# Nanobody substitutions against a DUF3601 domain-containing protein

The target is a DUF3601 domain-containing protein.

Target sequence: MWEMITREFNGRHYHIEFLREYSTYDRHIDGAWIAILKIKRNKEIVFHYEYGKITDRMDDFDKIIYQEIVDTYNKL

Starting nanobody, numbered sequentially rather than by an antibody scheme: ELQLVESGGGLVQAGGSLTVSCAASGFTFSSNNFGWSRQAPGKERELVAFIQSSGNTFYEDTVKGRFTISRDNAKNTLYLQMNSLKPEDTAMYYCARISVGNGGSNYWGQGTQVTVSG

Modelled complex:
Amino acid sequence: MWEMITREFNGRHYHIEFLREYSTYDRHIDGAWIAILKIKRNKEIVFHYEYGKITDRMDDFDKIIYQEIVDTYNKL
Amino acid sequence: ELQLVESGGGLVQAGGSLTVSCAASGFTFSSNNFGWSRQAPGKERELVAFIQSSGNTFYEDTVKGRFTISRDNAKNTLYLQMNSLKPEDTAMYYCARISVGNGGSNYWGQGTQVTVSG
Repeated sequence: MWEMITREFNGRHYHIEFLREYSTYDRHIDGAWIAILKIKRNKEIVFHYEYGKITDRMDDFDKIIYQEIVDTYNKL
Repeated sequence: ELQLVESGGGLVQAGGSLTVSCAASGFTFSSNNFGWSRQAPGKERELVAFIQSSGNTFYEDTVKGRFTISRDNAKNTLYLQMNSLKPEDTAMYYCARISVGNGGSNYWGQGTQVTVSG
């Protein structure tokens, strides 16, 4: 189940895409439901998770967005 | 009624330390996220520190390692401990209740002035 959302925060524009699957799996984020998560700040990818493979260029304020997404969507 | 009241600002020498506080009332403090923003003359307001209801903290790069945000849910009080202060930290410091994602609106206090000399 793919979702695409946007956020405005601290003068930054974020595009977020993520895939939730129907069950938990150890290569999902925190062993939960999110299999793939991509976060763009403006037009730059600052975070990409895909089945355990991680590219992380987030600053602290990008991590606020990441944590809000995980808190909201990484559950049933 | 919602209120955020900052205090503890003042004049301090470069290299010094200062703690500012924010007393909150009129809403459930423990379930909300908060931040400290600052605005220097001629500059835009910038978020420098953020704390979630869970206690997780986040900092703007230029203050990381020098500033510490904390909360006391029993006293409905938000703190910012500022160490190794520099003249460029001179600004009006604002406490804020901050909403990320769905729902809620941001709310700001009146500010407390921090002036770093030298």

Every structure and binding outcome here comes from computation, not experiment.

## Mutant 1: leucine in place of both Ile98 and Gly101

With these two CDR3 substitutions, predicted binding is improved over the starting design. Gly101 only grazes target Arg7 and Glu68, whereas Leu101 makes backbone hydrogen bonds to both and packs against target Ile5, Glu68, Ile69 and Thr72. Ile98 brushes target Phe9, and Leu98 has no lasting contact.

Nearby, binder Ser99 gains a hydrogen bond to target Glu68, and binder Val100 shifts its packing from target Ile64 and Glu68 to Arg7 and Ile65. Leu101 probably helps by covering a largely nonpolar patch, though neither substitution is tested alone. This mutant becomes the baseline.

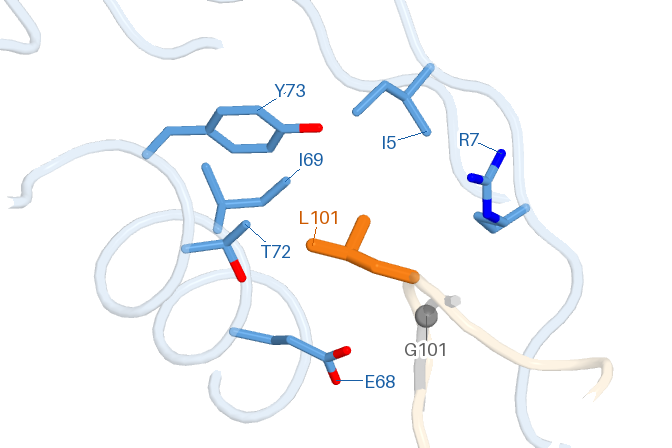
Leucine (orange) in place of Gly101 (gray), with target Ile5, Arg7, Glu68, Ile69 and Thr72 (blue). These views use one predicted model apiece and draw its polar contacts as dashes; the text goes by what most predictions agree on, which may be fewer bonds.

## Mutant 2: phenylalanine in place of Tyr59, threonine in place of Ser99, leucine in place of Val100

This combination is predicted to impair binding severely. No reliable bound arrangement emerges, so new contacts cannot be read. In the baseline, CDR3 Val100 lies against target Arg7, Phe9 and Ile65, with backbone hydrogen bonds to Arg7 and Glu68. A longer leucine might disturb that fit, but binder Ser99 and Tyr59, hydrogen-bonded to target Glu68 and Asp60 respectively, change too.

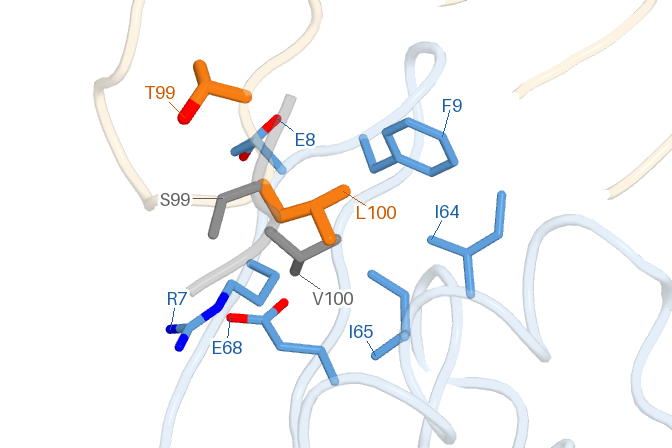
Leucine in place of Val100 and threonine in place of Ser99, with target Arg7, Phe9, Ile65 and Glu68.

## Mutant 3: valine in place of Phe50, tryptophan in place of Phe58, tyrosine in place of Leu101

Predicted binding is greatly reduced, and the nanobody's placement is uncertain. In the baseline's CDR2, Phe50 and Phe58 both rest on target Ile64, with Phe58 also reaching target Asp60 and Lys63. Valine may cover too little of this surface, while tryptophan and tyrosine may crowd sites that suit Phe58 and Leu101.

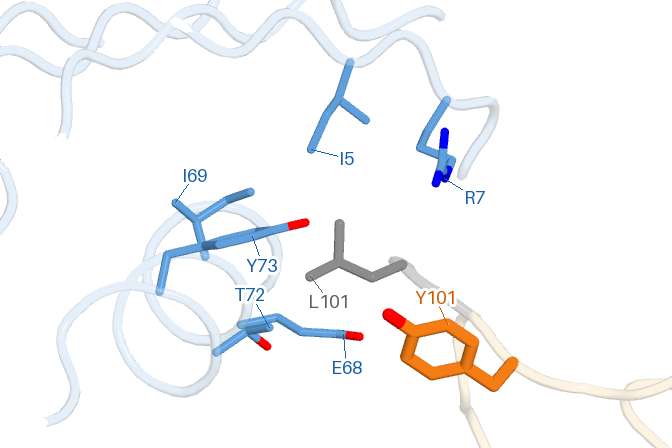
Tyrosine in place of Leu101, overlaid on the baseline pose, with target Ile5, Glu68, Ile69 and Thr72.

## Mutant 4: tyrosine in place of Phe50, isoleucine in place of Phe58, serine in place of Val100

Together these substitutions sharply reduce predicted binding and yield no dependable complex. Serine lacks the methyl groups that valine offers target Phe9 and Ile65, and both CDR2 contacts with target Ile64 are altered. Lost nonpolar packing is a plausible cause, though no single substitution can be blamed.

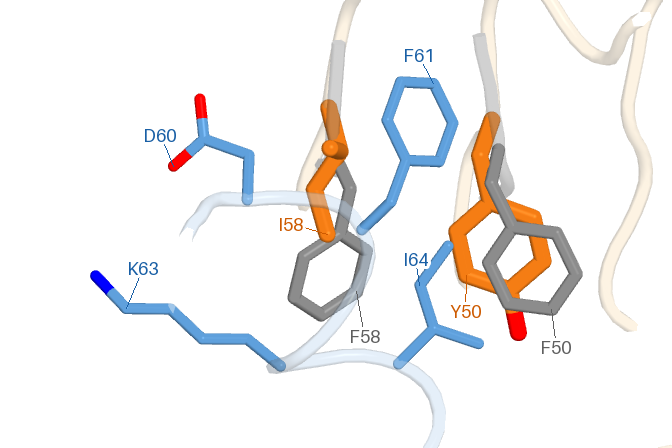
Isoleucine in place of Phe58 and tyrosine in place of Phe50, with target Asp60, Phe61, Lys63 and Ile64.

## Mutant 5: isoleucine in place of Thr57, tryptophan in place of Tyr59, glycine in place of Asn102

Predicted binding falls far below the baseline, with no trustworthy pose. Beforehand, binder Thr57 and Asn102 only skim target Asp60 and Glu68 respectively, and Tyr59 makes a backbone hydrogen bond to that aspartate. These light contacts do not explain so large a loss. Added CDR2 bulk or a more flexible CDR3 might be responsible.

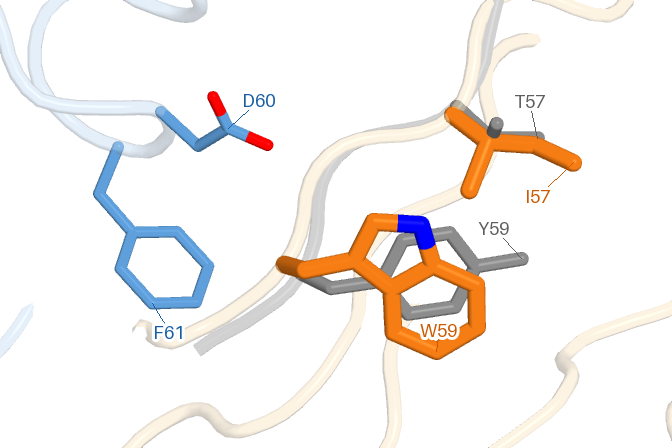
Tryptophan in place of Tyr59 and isoleucine in place of Thr57, with target Asp60 and Phe61.

## Mutant 6: histidine in place of Gln52, tryptophan in place of Val100

The pair is predicted to impair binding greatly, leaving the interface unresolved. In the baseline, CDR2 Gln52 leans on target Gln67, and Val100 sits among target Arg7, Phe9 and Ile65. Tryptophan may be too large to fit there while preserving the backbone hydrogen bonds, although histidine could also contribute.

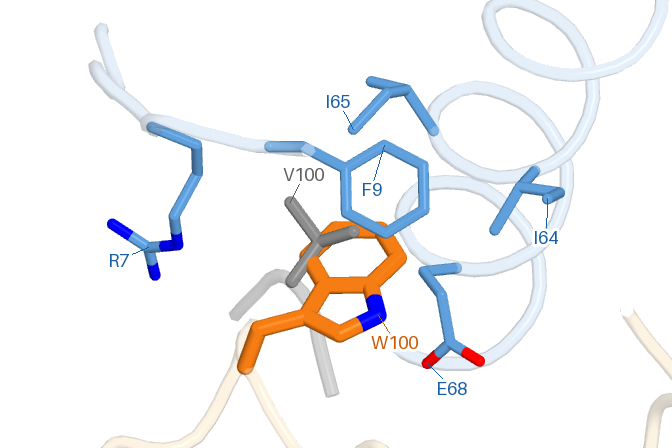
Tryptophan in place of Val100, with target Arg7, Phe9, Ile64, Ile65 and Glu68.

## Mutant 7: isoleucine in place of Phe58, threonine in place of Val100

Predicted binding is again much reduced, and the nanobody cannot be placed reliably. Threonine has nearly valine's shape but would bring a hydroxyl toward target Phe9 and Ile65, where burial may be costly. Isoleucine removes the flat ring lying on target Asp60, Lys63 and Ile64. Either could account for the loss.

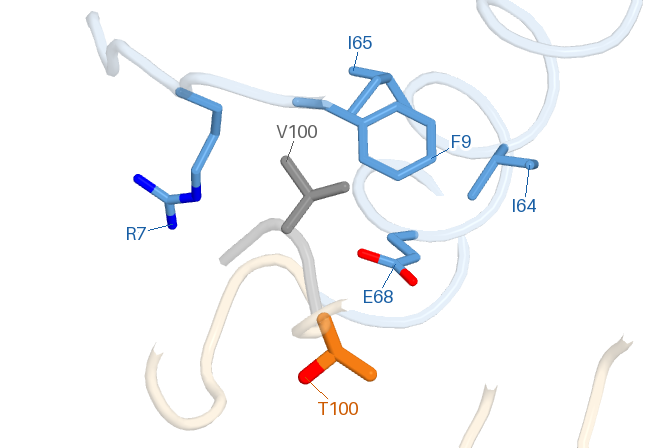
Threonine in place of Val100, with target Arg7, Phe9, Ile64, Ile65 and Glu68.

## Mutant 8: proline in place of Gly103

This single CDR3 substitution is predicted to improve binding greatly. Gly103 has no persistent contact, whereas Pro103 packs against target Arg7, and binder Val100 regains packing with target Glu68. Proline supplies a nonpolar ring and restricts the backbone, so it may both add contact and hold the loop in its bound shape. Pro103 joins Leu98 and Leu101 in the baseline.

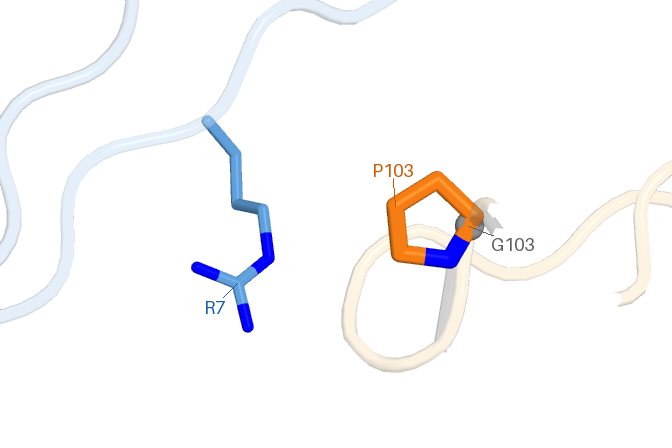
Proline in place of Gly103, with target Arg7.

## Mutant 9: tyrosine in place of Phe50, leucine in place of Val100, serine in place of Leu101

Against the new baseline, predicted binding is reduced. Tyr50 keeps target Ile64 and adds Phe9, and Leu100 still finds nonpolar partners. However, binder positions 100 and 101 lose their backbone hydrogen bonds to target Arg7 and Glu68, and Ser101 merely grazes Arg7, giving up leucine's packing. The contacts of binder Ser99 and Pro103 also disappear, suggesting that CDR3 is poorly seated.

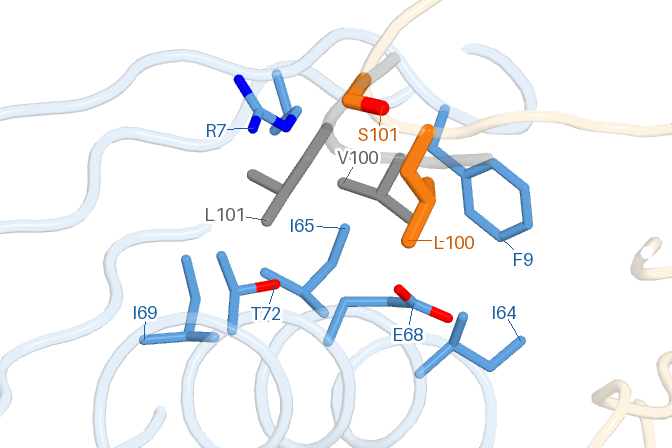
Leucine in place of Val100 and serine in place of Leu101, with target Arg7, Phe9, Ile65, Glu68 and Ile69.

## Mutant 10: proline in place of Val100

Proline here is predicted to impair binding. It keeps valine's packing with target Phe9 and Glu68, but loses that with Arg7 and Ile65, along with the backbone hydrogen bonds. Proline has no amide hydrogen to donate, which probably contributes.

Binder Leu101 also loses target Ile5, and both it and Ser99 lose hydrogen bonds to target Glu68. New bonds from binder Asn33 and Gln52 to that glutamate apparently do not compensate.

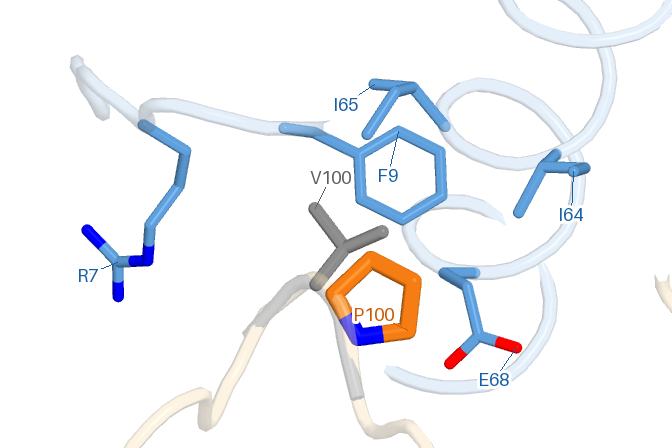
Proline in place of Val100, with target Arg7, Phe9, Ile64, Ile65 and Glu68.

## Mutant 11: histidine in place of Val100, arginine in place of Leu101

A large reduction in predicted binding follows. His100 hydrogen-bonds to target Glu68 and Arg101 forms a salt bridge with it, but both positions lose their backbone hydrogen bonds. Arg101 also sits near the like-charged target Arg7 and abandons target Ile5, Ile69 and Thr72.

Binder Ser99 and Pro103 lose their contacts, while other residues gain packing with target Phe9 and Phe61. Pairing charges with Glu68 seems a poor trade for the original fit.

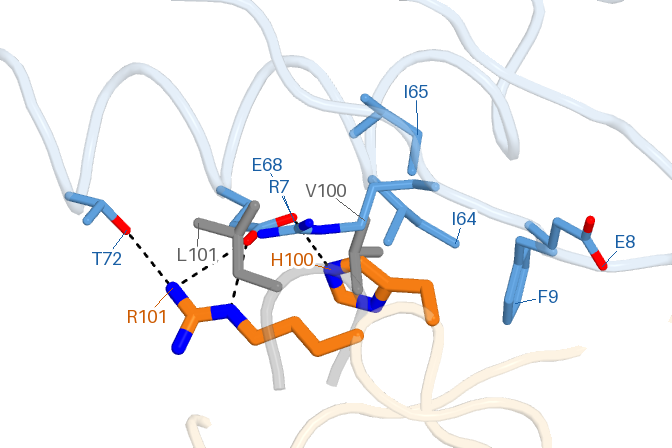
Histidine in place of Val100 and arginine in place of Leu101, with target Arg7, Phe9, Ile65 and Glu68.

## Mutant 12: leucine in place of Tyr59

Predicted binding is reduced by this CDR2 substitution. Leu59 retains tyrosine's backbone hydrogen bond to target Asp60, so the contacts do not explain the result. Tyrosine may instead support the nanobody's local fold.

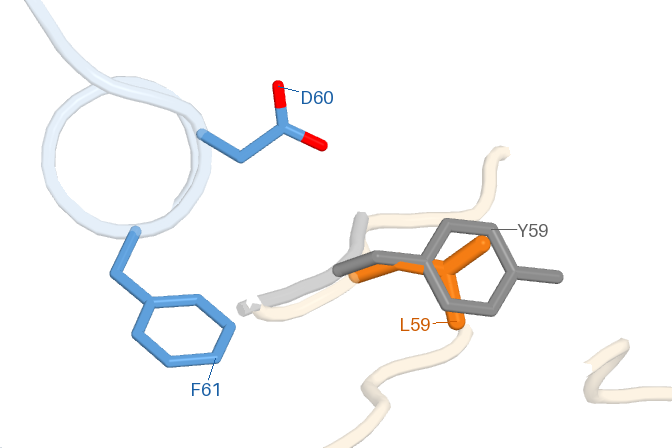
Leucine in place of Tyr59, with target Asp60 and Phe61.

## Mutant 13: aspartate in place of Phe58, isoleucine in place of Tyr59, lysine in place of Leu101

These three are predicted to impair binding heavily, and no credible pose results. Two nonpolar packing residues become charged: Asp58 would lie near target Asp60, and Lys101 near target Arg7. Repulsion and lost packing are both plausible, and replacing binder Tyr59 may add to the cost.

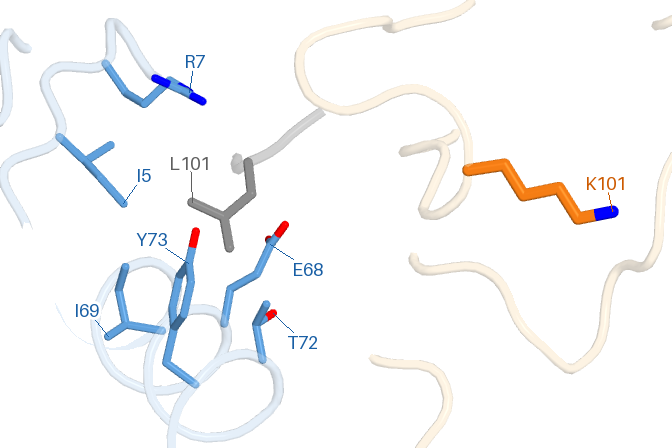
Lysine in place of Leu101, overlaid on the baseline pose, with target Ile5, Arg7, Glu68 and Ile69.

## Mutant 14: leucine in place of Phe34, tyrosine in place of Phe50, methionine in place of Gln52

Predicted binding is improved with this set. Tyr50 keeps phenylalanine's contact with target Ile64, adds target Phe9 and hydrogen-bonds to target Glu68, while binder Ser99 loses its bond to that residue. Met52 extends glutamine's packing from target Gln67 to include Glu68. In CDR1, neither Phe34 nor Leu34 steadily touches the target.

The added CDR2 contacts may explain the gain, but Tyr50 is never tested alone and also appears in mutants 4 and 9, where predicted binding drops. All three substitutions enter the baseline.

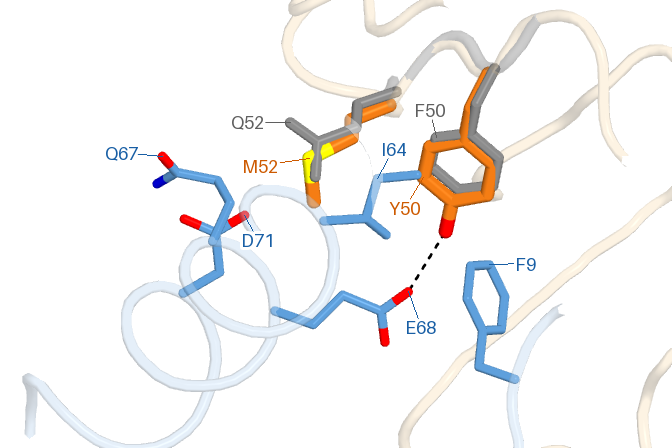
Methionine in place of Gln52 and tyrosine in place of Phe50, with target Phe9, Ile64, Gln67 and Glu68.

## Mutant 15: methionine in place of both Tyr50 and Tyr59, aspartate in place of Phe58

Predicted binding is steeply reduced, with no well-defined complex. Three CDR2 rings go at once, including both that cover target Ile64. Met50 cannot reproduce tyrosine's hydrogen bond to target Glu68, and Asp58 may repel target Asp60. Their separate effects are unknown.

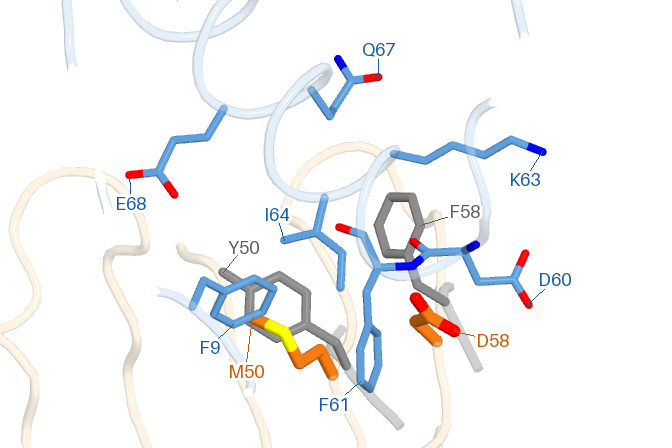
Aspartate in place of Phe58 and methionine in place of Tyr50, with target Phe9, Asp60, Ile64 and Glu68.

## Mutant 16: glutamine in place of Asn33

Lengthening this CDR1 side chain is predicted to impair binding. Both amides hydrogen-bond to target Glu68, so the contacts leave the loss unexplained. The more flexible glutamine may pay more to hold the same bond.

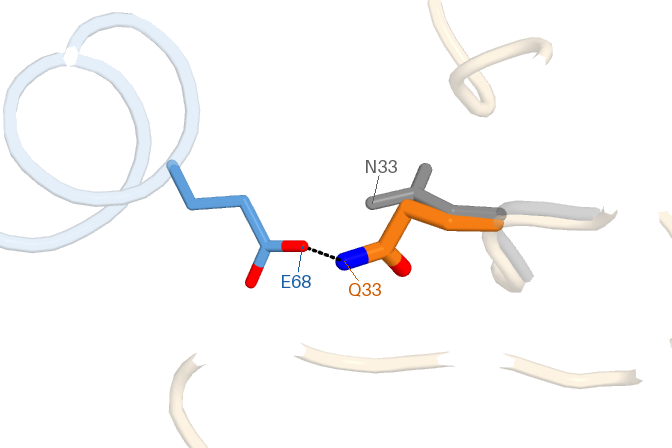
Glutamine in place of Asn33, with target Glu68.

## What the predictions favor

Mutant 14 is the best design, with a confidently modelled interface and predicted binding greatly improved over the start. It carries Leu34, Tyr50, Met52, Leu98, Leu101 and Pro103.

Final nanobody: ELQLVESGGGLVQAGGSLTVSCAASGFTFSSNNLGWSRQAPGKERELVAYIMSSGNTFYEDTVKGRFTISRDNAKNTLYLQMNSLKPEDTAMYYCARLSVLNPGSNYWGQGTQVTVSG

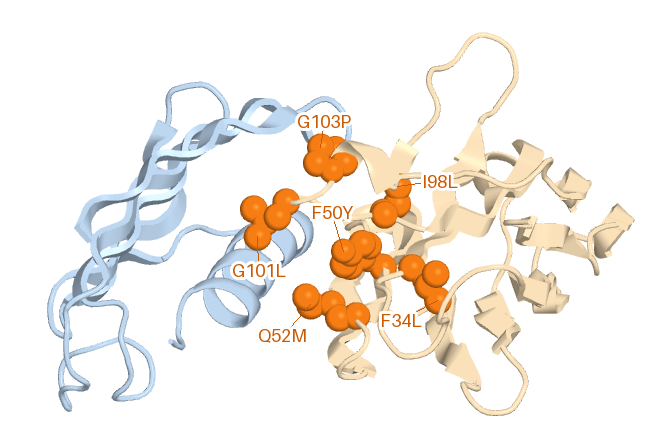
The final complex, with the target pale blue, the binder pale orange and side chains that differ from the start as orange spheres.

The predictions favor a CDR3 that makes backbone hydrogen bonds to target Arg7 and Glu68 while its side chains cover the surrounding nonpolar surface. That means compact valine at 100 against target Phe9 and Ile65, leucine at 101 against target Ile5, Ile69 and Thr72, and proline at 103 against target Arg7. Pro103 is the only gain traced to a single substitution.

In CDR2, they favor the aromatic Tyr50 and Phe58 over target Ile64, Met52 along target Gln67 and Glu68, and tyrosine retained at 59. Binder Tyr50 and the short amide of Asn33 hydrogen-bond to target Glu68. The untested framework contacts complete the interface: Leu47 meets target Phe9, Asn10 and Phe61, Glu60 rests on target Phe61, and Lys64 forms a salt bridge with target Asp60.

The predictions disfavor proline at binder position 100, leucine at 59 and glutamine at 33, each tested alone. On the weaker evidence of combined substitutions, they also argue against larger or polar residues at 100, charged, small polar or aromatic residues at 101, and replacing Phe58, particularly with an acid beside target Asp60.